# Side-chain swaps in an antibody Fv against a Lactobacillales carrier domain-containing protein

Target, a carrier domain-containing protein from Lactobacillales: MNIEKLLSGLVEEKVINDIIGNIEQFEYVPIKNLGVDSLALMELVLRIEEQAGIEIDFDEFEVDSVSTLNKISHFFNQSEELK

Starting Fv, numbered sequentially along each chain: VH: QVQLQQSGADLVRPGASVKLSCTASGFDITDTPMHWVKQRPEQGLEWIGRIIPENGSTKYAPKFQDKATLTADTSSNTAYLQLSSLTSEDTAVYYCGRDSFFDSWGQGTTLTVSS VL: DIVMTQSQKLMSTSVGDRVSITCKASQIIGTGLAWYQQKPGQSPKPLIYLIDMRFTGVPDRFTGSGSGTDFTLTINNVQSDDLADYFCLQIREFPFTFGAGTKLELK

This is the structural model for those sequences.
């Protein structure tokens, strides 16, 4: 998971740099408290699909499944479990 | 609406233990860290520690490592702070808070340890 | 541990004034800084996170600024409802640490 590519332009660069250097402190912080609003959330979902190589079913999609970086990381682990 | 409802004021004897509760409504505590803070007039606000209720992981300030135990019951949506071997230094108001930025605070629980 | 210092314990002001409350960290803390308001007998209320972001419902006369080790909460056009204690919090590293607070009172 490349945090810089996921968050660039959606979150201030100084915040992104702190996250990368301090992931334990930030991985459970709600992304709304990192500066991601509703519009940025839609772009973030598209970036997750592209970077993880998956399709997220928007009709069954729950905002809570991407509400933190910890939850977002789970999408990247799923691709390793499929053959 | 997000709310954190804490247990009521408690008066306890030195040497006892107490378990303070913080019940969440409007969100699931498995989605966020839960934090605890001690407040005394002369020492201000002191961070006790936090729990990740989803997996039970805890962090404590060194000062509270041997004093405090954080637990959570996800089925009742409740976080707990247990304080052991109580002394007069434990007389304080205790707050719970949601996530690292404390975007929601409980109303506080006053603990009095009588000498 | 990172020490958060609020050098002004008490500040006197008048309604309509502009007030600046400072917080200094003992080391560089990046963006993990927040501000809270507390009135007697009440729990703290969130004001600012990530140095300069207002929590939902916080009036825009509250602004945060600063970087590195030096941070400021500014209250423009002070109202009587703003008379309270104000304190900062760092979340850069464990243990999280609070400033001792600055009481704002009406002169």
């Amino acid at each position: 998971m490349n945090i810089e590519k996921l968050l660039s332009g959606l979150v201030e660069e100084k915040v992104i740099n702190d996250i990368i250097g301090n992931i334990e402190q930030f991985e459970y912080v709600p992304i709304k408290n990192l500066g991601v609003d509703s519009l940025a959330l839609m772009e973030l979902v598209l970036r997750i699909e592209e970077q993880a190589g998956i399709e997220i079913d928007f009709d069954e999609f729950e905002v809570d499944s991407v509400s933190t970086l910890n939850k977002i990381s789970h999408f990247f682990n799923q691709s390793e479990e499929l053959k | 609406q997000v709310q954190l409802q804490q247990s009521g004021a408690d008066l306890v004897r030195p040497g006892a233990s107490v378990k303070l509760s913080c019940t969440a409504s409007g969100f699931d505590i498995t989605d966020t860290p839960m934090h605890w803070v001690k407040q005394r007039p002369e020492q201000g606000l002191e961070w006790i520690g936090r729990i990740i209720p989803e997996n039970g992981s805890t962090k404590y300030a060194p000062k509270f490592q041997d004093k405090a135990t954080l637990t959570a019951d996800t089925s009742s949506n409740t976080a707990y702070l247990q304080l052991s071997s109580l002394t007069s230094e434990d007389t304080a108001v205790y707050y719970c808070g949601r996530d690292s930025f404390f975007d929601s605070w409980g109303q506080g629980t006053t603990l009095t340890v009588s000498s | 541990d990172i020490v958060m210092t609020q050098s002004q314990k008490l500040m006197s002001t008048s309604v309509g004034d502009r007030v600046s409350i400072t917080c200094k960290a003992s080391q560089i803390i990046g963006t993990g800084l927040a501000w809270y308001q507390q009135k007697p007998g009440q729990s703290p209320k969130p004001l600012i996170y990530l140095i300069d972001m207002r929590f939902t419902g916080v009036p825009d006369r509250f602004t945060g600024s600063g970087s590195g080790t030096d941070f400021t909460l500014t209250i423009n056009n002070v109202q009587s409802d703003d008379l309270a204690d104000y304190f900062c919090l760092q979340i850069r590293e464990f243990p999280f640490t609070f400033g001792a607070g600055t009481k704002l009172e009406l002169k």

All structures and outcomes below were predicted by modelling and have not been verified experimentally.

## Candidate 1: light-chain Gly30 to His and Phe96 to Thr

Gly30 in CDR-L1 grazed target Asp18, and Phe96 in CDR-L3 grazed target Gln25. Made together, the swaps would probably improve binding greatly, and this candidate became the reference, the design to beat. His30 rested against Asp18, while Thr96 remained peripheral. Light-chain Arg92 lost its salt bridge to Asp18, but hydrogen bonds formed from heavy-chain Ser100 to Gln25 and from the light-chain backbone to Asp18 and target Asn22. The Fv may have seated better, though neither swap was tested alone.

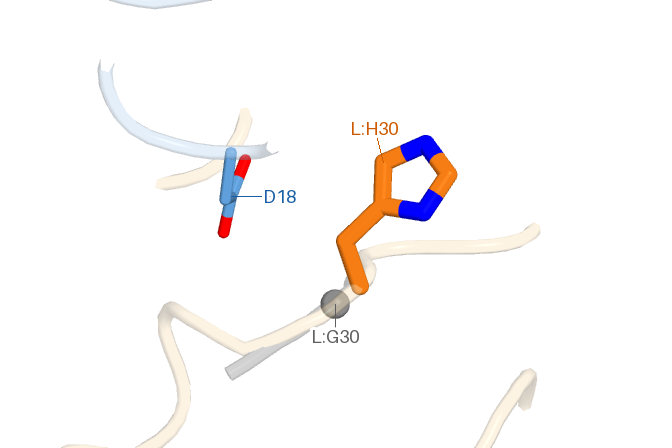
Light-chain Gly30 to His beside target Asp18, with the old side chain gray, the new one orange and the target blue. Only one of the repeated predictions is pictured each time, with dashes for its possible hydrogen bonds; some don't hold up in repeat predictions, and the text doesn't count them.

## Candidate 2: heavy-chain Ser100 to Thr

Ser100 in CDR-H3 hydrogen-bonded to target Gln25, including its backbone. Predicted binding by the Thr variant surpassed that of the reference, which it replaced. Thr100 kept only the backbone bond but also reached target Val29, suggesting that its extra methyl added useful nonpolar contact.

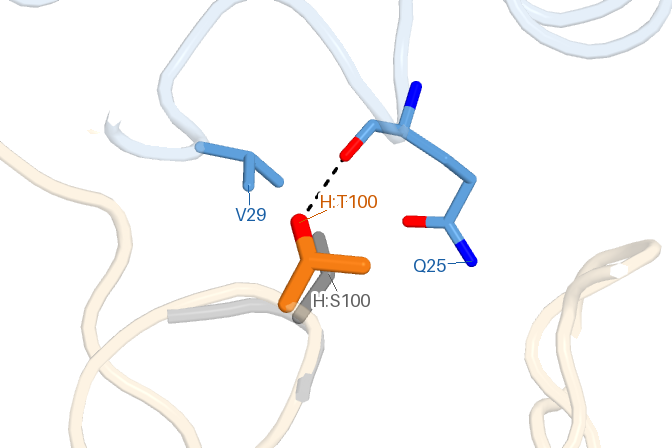
Heavy-chain Ser100 to Thr, with target Gln25 and Val29.

## Candidate 3: heavy-chain Asp31 to Gln

Asp31 in CDR-H1 formed a salt bridge with target Lys71, close to the like charge of target Asp64. As a result of the swap, predicted affinity was lost. Gln31 lay against Asp64, and heavy-chain Glu54 lost its hydrogen bond to target Tyr28. The salt bridge was apparently worth more than relief from repulsion.

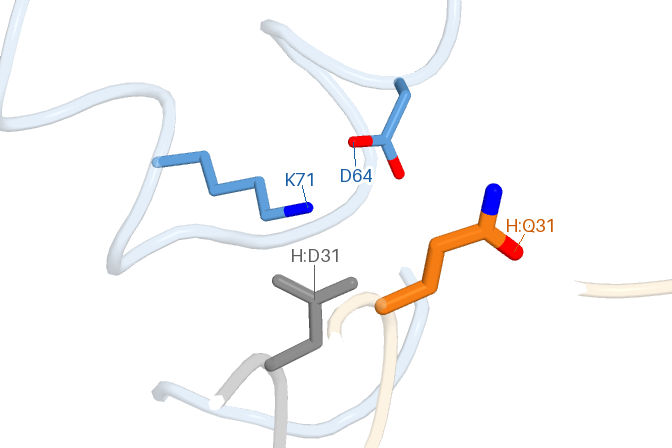
Heavy-chain Asp31 to Gln, with target Asp64 and Lys71.

## Candidate 4: heavy-chain Glu54 to Lys and light-chain Tyr49 to Phe

Glu54 in CDR-H2 hydrogen-bonded to target Tyr28, and framework Tyr49 to the backbone of target Asn33. With both swaps, binding would probably be compromised. Lys54 bonded to target His74 instead, while Phe49, lacking a hydroxyl, only leaned on Asn33. Either missing bond could have been responsible.

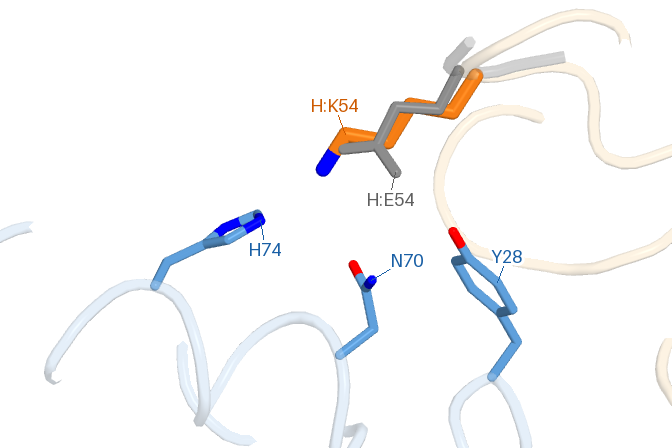
Heavy-chain Glu54 to Lys, with target Tyr28, Asn70 and His74.

## Candidate 5: light-chain Ile91 to Thr

Ile91 in CDR-L3 touched target Gln25 and Phe26, and its backbone bonded to Gln25. Modelled binding by the Thr variant resembled that of the reference, which was retained. The backbone bond survived without the packing, and new contacts elsewhere with target Val29 and Asn22 may have offset the losses.

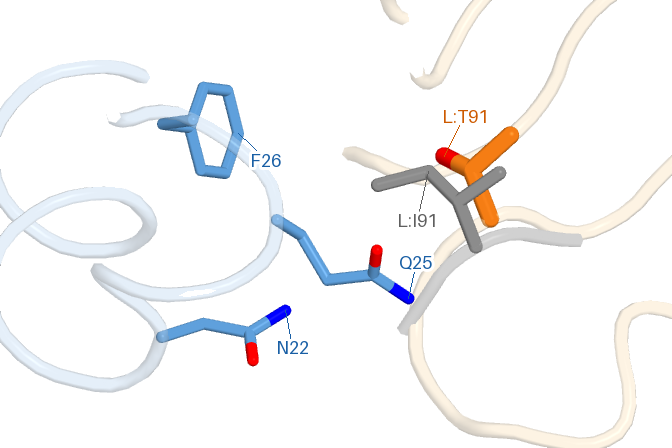
Light-chain Ile91 to Thr, with target Asn22, Gln25 and Phe26.

## Candidate 6: light-chain Gly32 to Tyr and Phe94 to Leu

Gly32 in CDR-L1 skimmed target Asp18, and Phe94 in CDR-L3 lay against target Glu24 and Gln25. The swaps cost a great deal of predicted affinity. The Fv could not be placed reliably, so new contacts could not be read. Tyrosine may have been too bulky for the glycine site, but Leu94 could also have contributed.

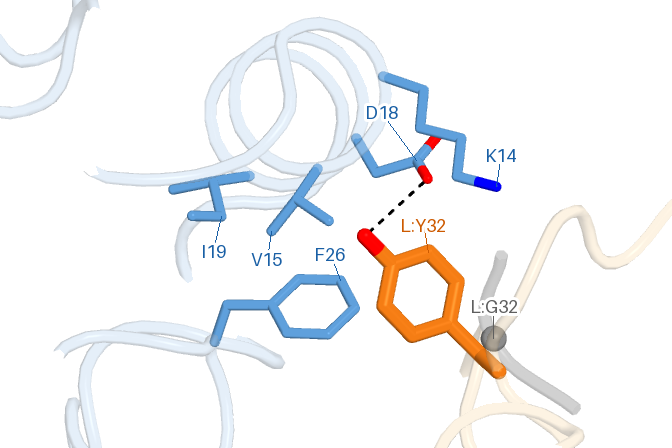
Light-chain Gly32 to Tyr, with target Lys14, Val15, Asp18, Ile19 and Phe26.

## Candidate 7: heavy-chain Asp99 to Val

Asp99 in CDR-H3 brushed the target loop residues Tyr28, Val29 and Pro30. With valine here, binding would probably be severely compromised. Val99 met Pro30, but the Fv lost hydrogen bonds to Tyr28 and target Asn33, along with packing between heavy-chain Phe101 and target Phe26. A branched, nonpolar side chain may have displaced its neighbours.

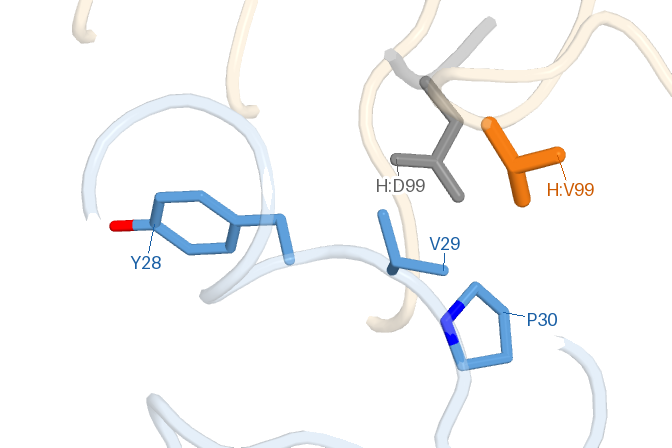
Heavy-chain Asp99 to Val, with target Tyr28, Val29 and Pro30.

## Candidate 8: heavy-chain Asp31 to Ser

Asp31 paired with target Lys71 near target Asp64. Computed binding by the Ser variant trailed that of the reference by a wide margin. Ser31 hardly reached either residue. Heavy-chain Arg50 lost its salt bridge to target Glu24, and heavy-chain Glu54 its bond to target Tyr28, suggesting that the chain shifted without its anchor.

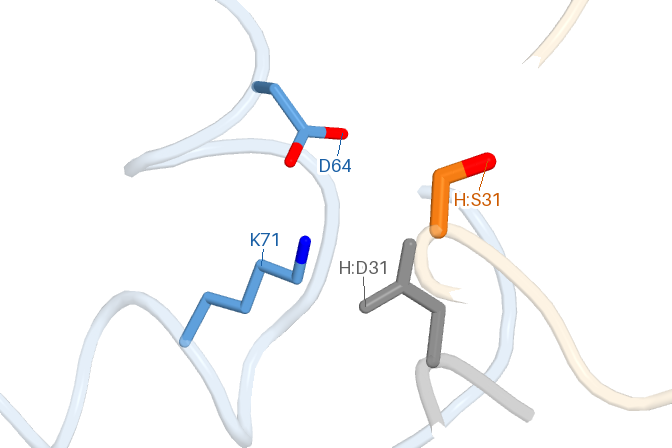
Heavy-chain Asp31 to Ser, with target Asp64 and Lys71.

## Candidate 9: light-chain Thr31 to Lys

Thr31 in CDR-L1 nestled against the target helix at Lys14, Val15 and Asp18, bonding to Asp18 through both side chain and backbone. As a result of the swap, much predicted affinity was lost. Lys31 gained a salt bridge to target Glu12 but kept only the backbone bond to Asp18. A compact hydroxyl-bearing residue probably fitted better than a long charged one.

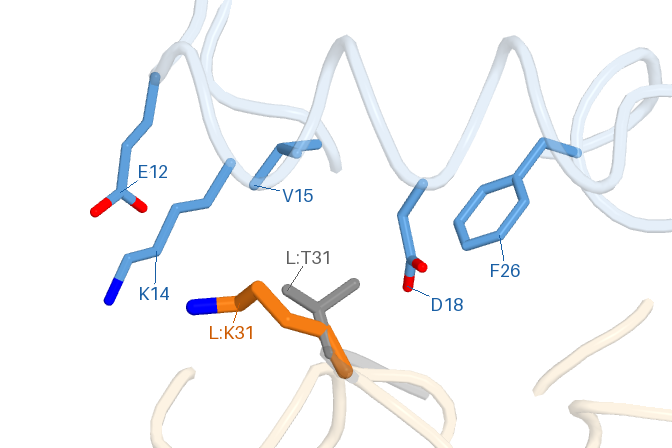
Light-chain Thr31 to Lys, with target Glu12, Lys14, Val15, Asp18 and Phe26.

## Candidate 10: heavy-chain Arg50 to Ala

Arg50 in CDR-H2 formed a salt bridge with target Glu24. If it were cut back to alanine, binding would probably suffer badly. Ala50 made no lasting contact, which pointed to the charge pair as an important support.

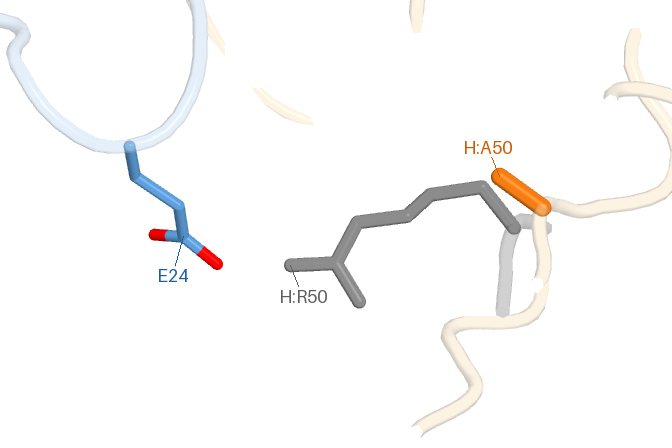
Heavy-chain Arg50 to Ala, with target Glu24.

## Candidate 11: heavy-chain Asp31 to Asn and light-chain Thr31 to Asp

Heavy-chain Asp31 paired with target Lys71, and light-chain Thr31 hydrogen-bonded to target Asp18. Predicted binding by the double variant fell behind that of the reference. Asn31 touched Lys71 without a salt bridge. The new light-chain Asp31 paired with target Lys14 but put a negative charge beside Asp18. Either swap could have hurt.

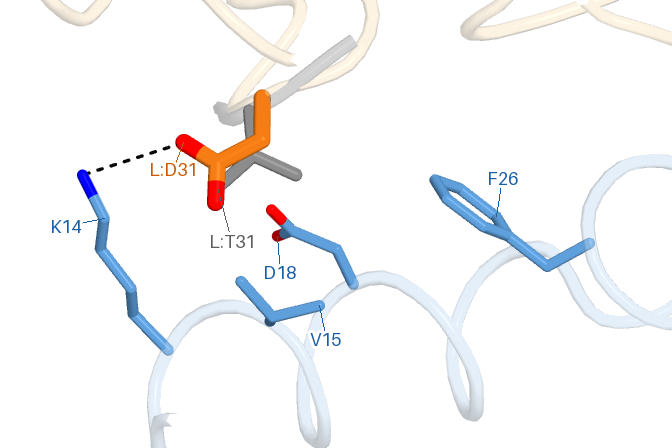
Light-chain Thr31 to Asp, with target Lys14, Val15, Asp18 and Phe26.

## Candidate 12: light-chain Arg92 to Thr

Arg92 in CDR-L3 bonded to target Asn22 through its backbone. Predicted affinity was essentially neither gained nor lost, and the reference stood. Thr92 made the same bond, so the side chain probably mattered little.

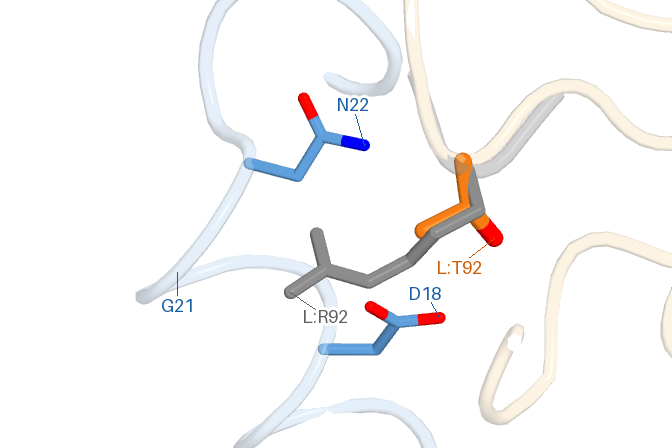
Light-chain Arg92 to Thr, with target Asp18, Gly21 and Asn22.

## Candidate 13: heavy-chain Asp99 to Asn

Asp99 made only glancing contact with target Tyr28, Val29 and Pro30. With asparagine here, binding would probably be improved, and this candidate became the reference. Asn99 settled against Tyr28 and hydrogen-bonded to its backbone, although heavy-chain Thr100 lost touch with Val29. The amide can donate a hydrogen bond, unlike the side chains of charged aspartate or valine, which likely explained the gain.

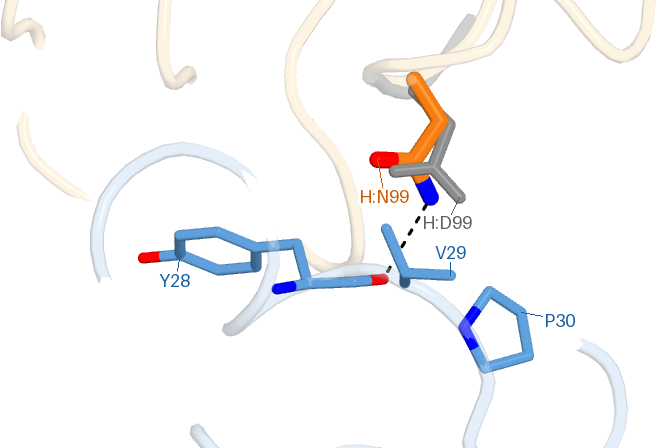
Heavy-chain Asp99 to Asn, with target Tyr28, Val29 and Pro30.

## Candidate 14: heavy-chain Asp31 to Ile and light-chain Tyr49 to Arg

Asp31 paired with target Lys71, and Tyr49 bonded to the backbone of target Asn33. Modelled binding by this variant trailed far behind that of the reference. Ile31 touched target Asp64, while Arg49 bonded to the backbone of target Lys32 and Asn33. Heavy-chain Glu54 took over Lys71, but the hydrogen bonds to target Tyr28 and the heavy-chain Arg50 bridge to target Glu24 disappeared. This resembled the disruption seen with Ser31, though Arg49 may have shared the blame.

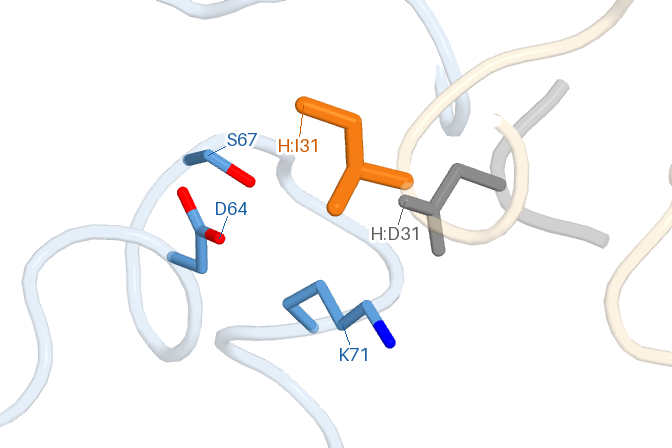
Heavy-chain Asp31 to Ile, with target Asp64, Ser67 and Lys71.

## Candidate 15: light-chain Met53 to Phe and Glu93 to Gln

Met53 in CDR-L2 grazed target Asn33, and Glu93 in CDR-L3 had no persistent contact. The swaps left predicted affinity about level and were not kept. Phe53 reached target Glu12, light-chain Leu50 lost target Leu34, and Gln93 stayed free. The contact changes may have cancelled out.

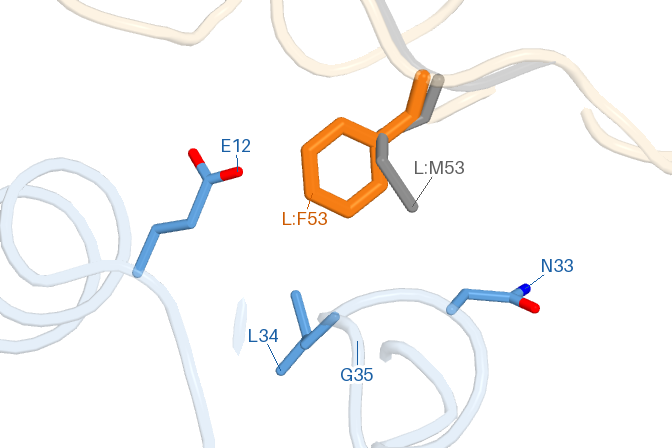
Light-chain Met53 to Phe, with target Glu12, Asn33, Leu34 and Gly35.

## Candidate 16: light-chain His30 to Met and Glu93 to Gln

His30 only brushed target Asp18 in this reference, and Glu93 had no stable partner. If both swaps were made, binding would probably be largely untouched, so the reference stayed. Met30 lay along target Asn17 and Asp18, and the light-chain Gly32 backbone bonded to Asp18, while Gln93 remained free. These added contacts brought no evident benefit.

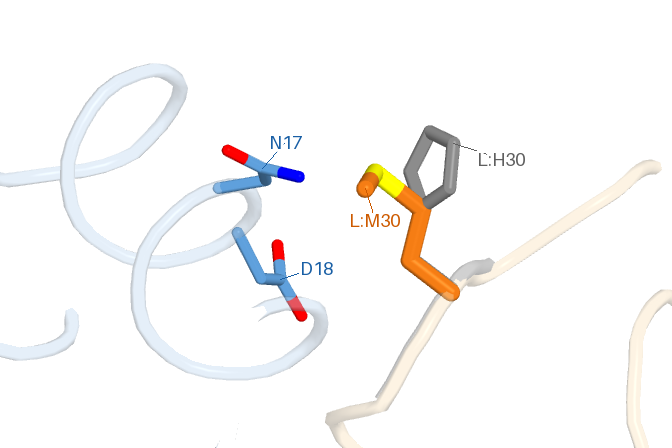
Light-chain His30 to Met, with target Asn17 and Asp18.

## The best design

Candidate 13 was the best overall, carrying light-chain His30 and Thr96 and heavy-chain Asn99 and Thr100. Its interface was confidently modelled, and its predicted binding far exceeded that of the starting Fv.

Final sequence: VH: QVQLQQSGADLVRPGASVKLSCTASGFDITDTPMHWVKQRPEQGLEWIGRIIPENGSTKYAPKFQDKATLTADTSSNTAYLQLSSLTSEDTAVYYCGRNTFFDSWGQGTTLTVSS VL: DIVMTQSQKLMSTSVGDRVSITCKASQIIHTGLAWYQQKPGQSPKPLIYLIDMRFTGVPDRFTGSGSGTDFTLTINNVQSDDLADYFCLQIREFPTTFGAGTKLELK

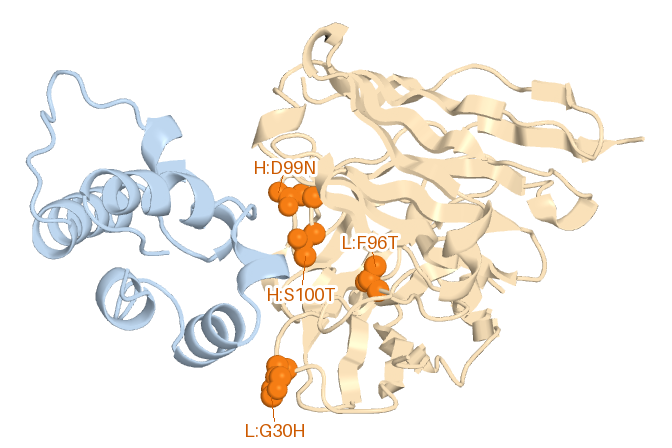
The final complex, with the target pale blue, the Fv pale orange and side chains that differ from the start as orange spheres.

## What the target wanted from a binder

On the heavy chain, the predictions favored charge pairs: Asp31 with target Lys71, and Arg50, accompanied by Lys59, with target Glu24. In CDR-H3 they favored small, neutral hydrogen-bond donors, Asn99 and Thr100, facing the target backbone at Tyr28 and Gln25. Heavy-chain Pro33, Ile52 and Glu54 surrounded Tyr28, and Phe101 covered target Phe26 and Val29.

On the light chain, they favored compact Thr31 against target Asp18 and, less certainly, the hydroxyl of Tyr49 at target Asn33 and the small size of Gly32. His30 and Thr96 were supported only as a pair. Light-chain positions 30, 53 and 91 to 93 tolerated the later swaps tried there.

The predictions disfavored removing the charge at heavy-chain 31 or 50, placing valine at heavy-chain 99, and putting a charged residue at light-chain 31, even one that gained a new salt bridge.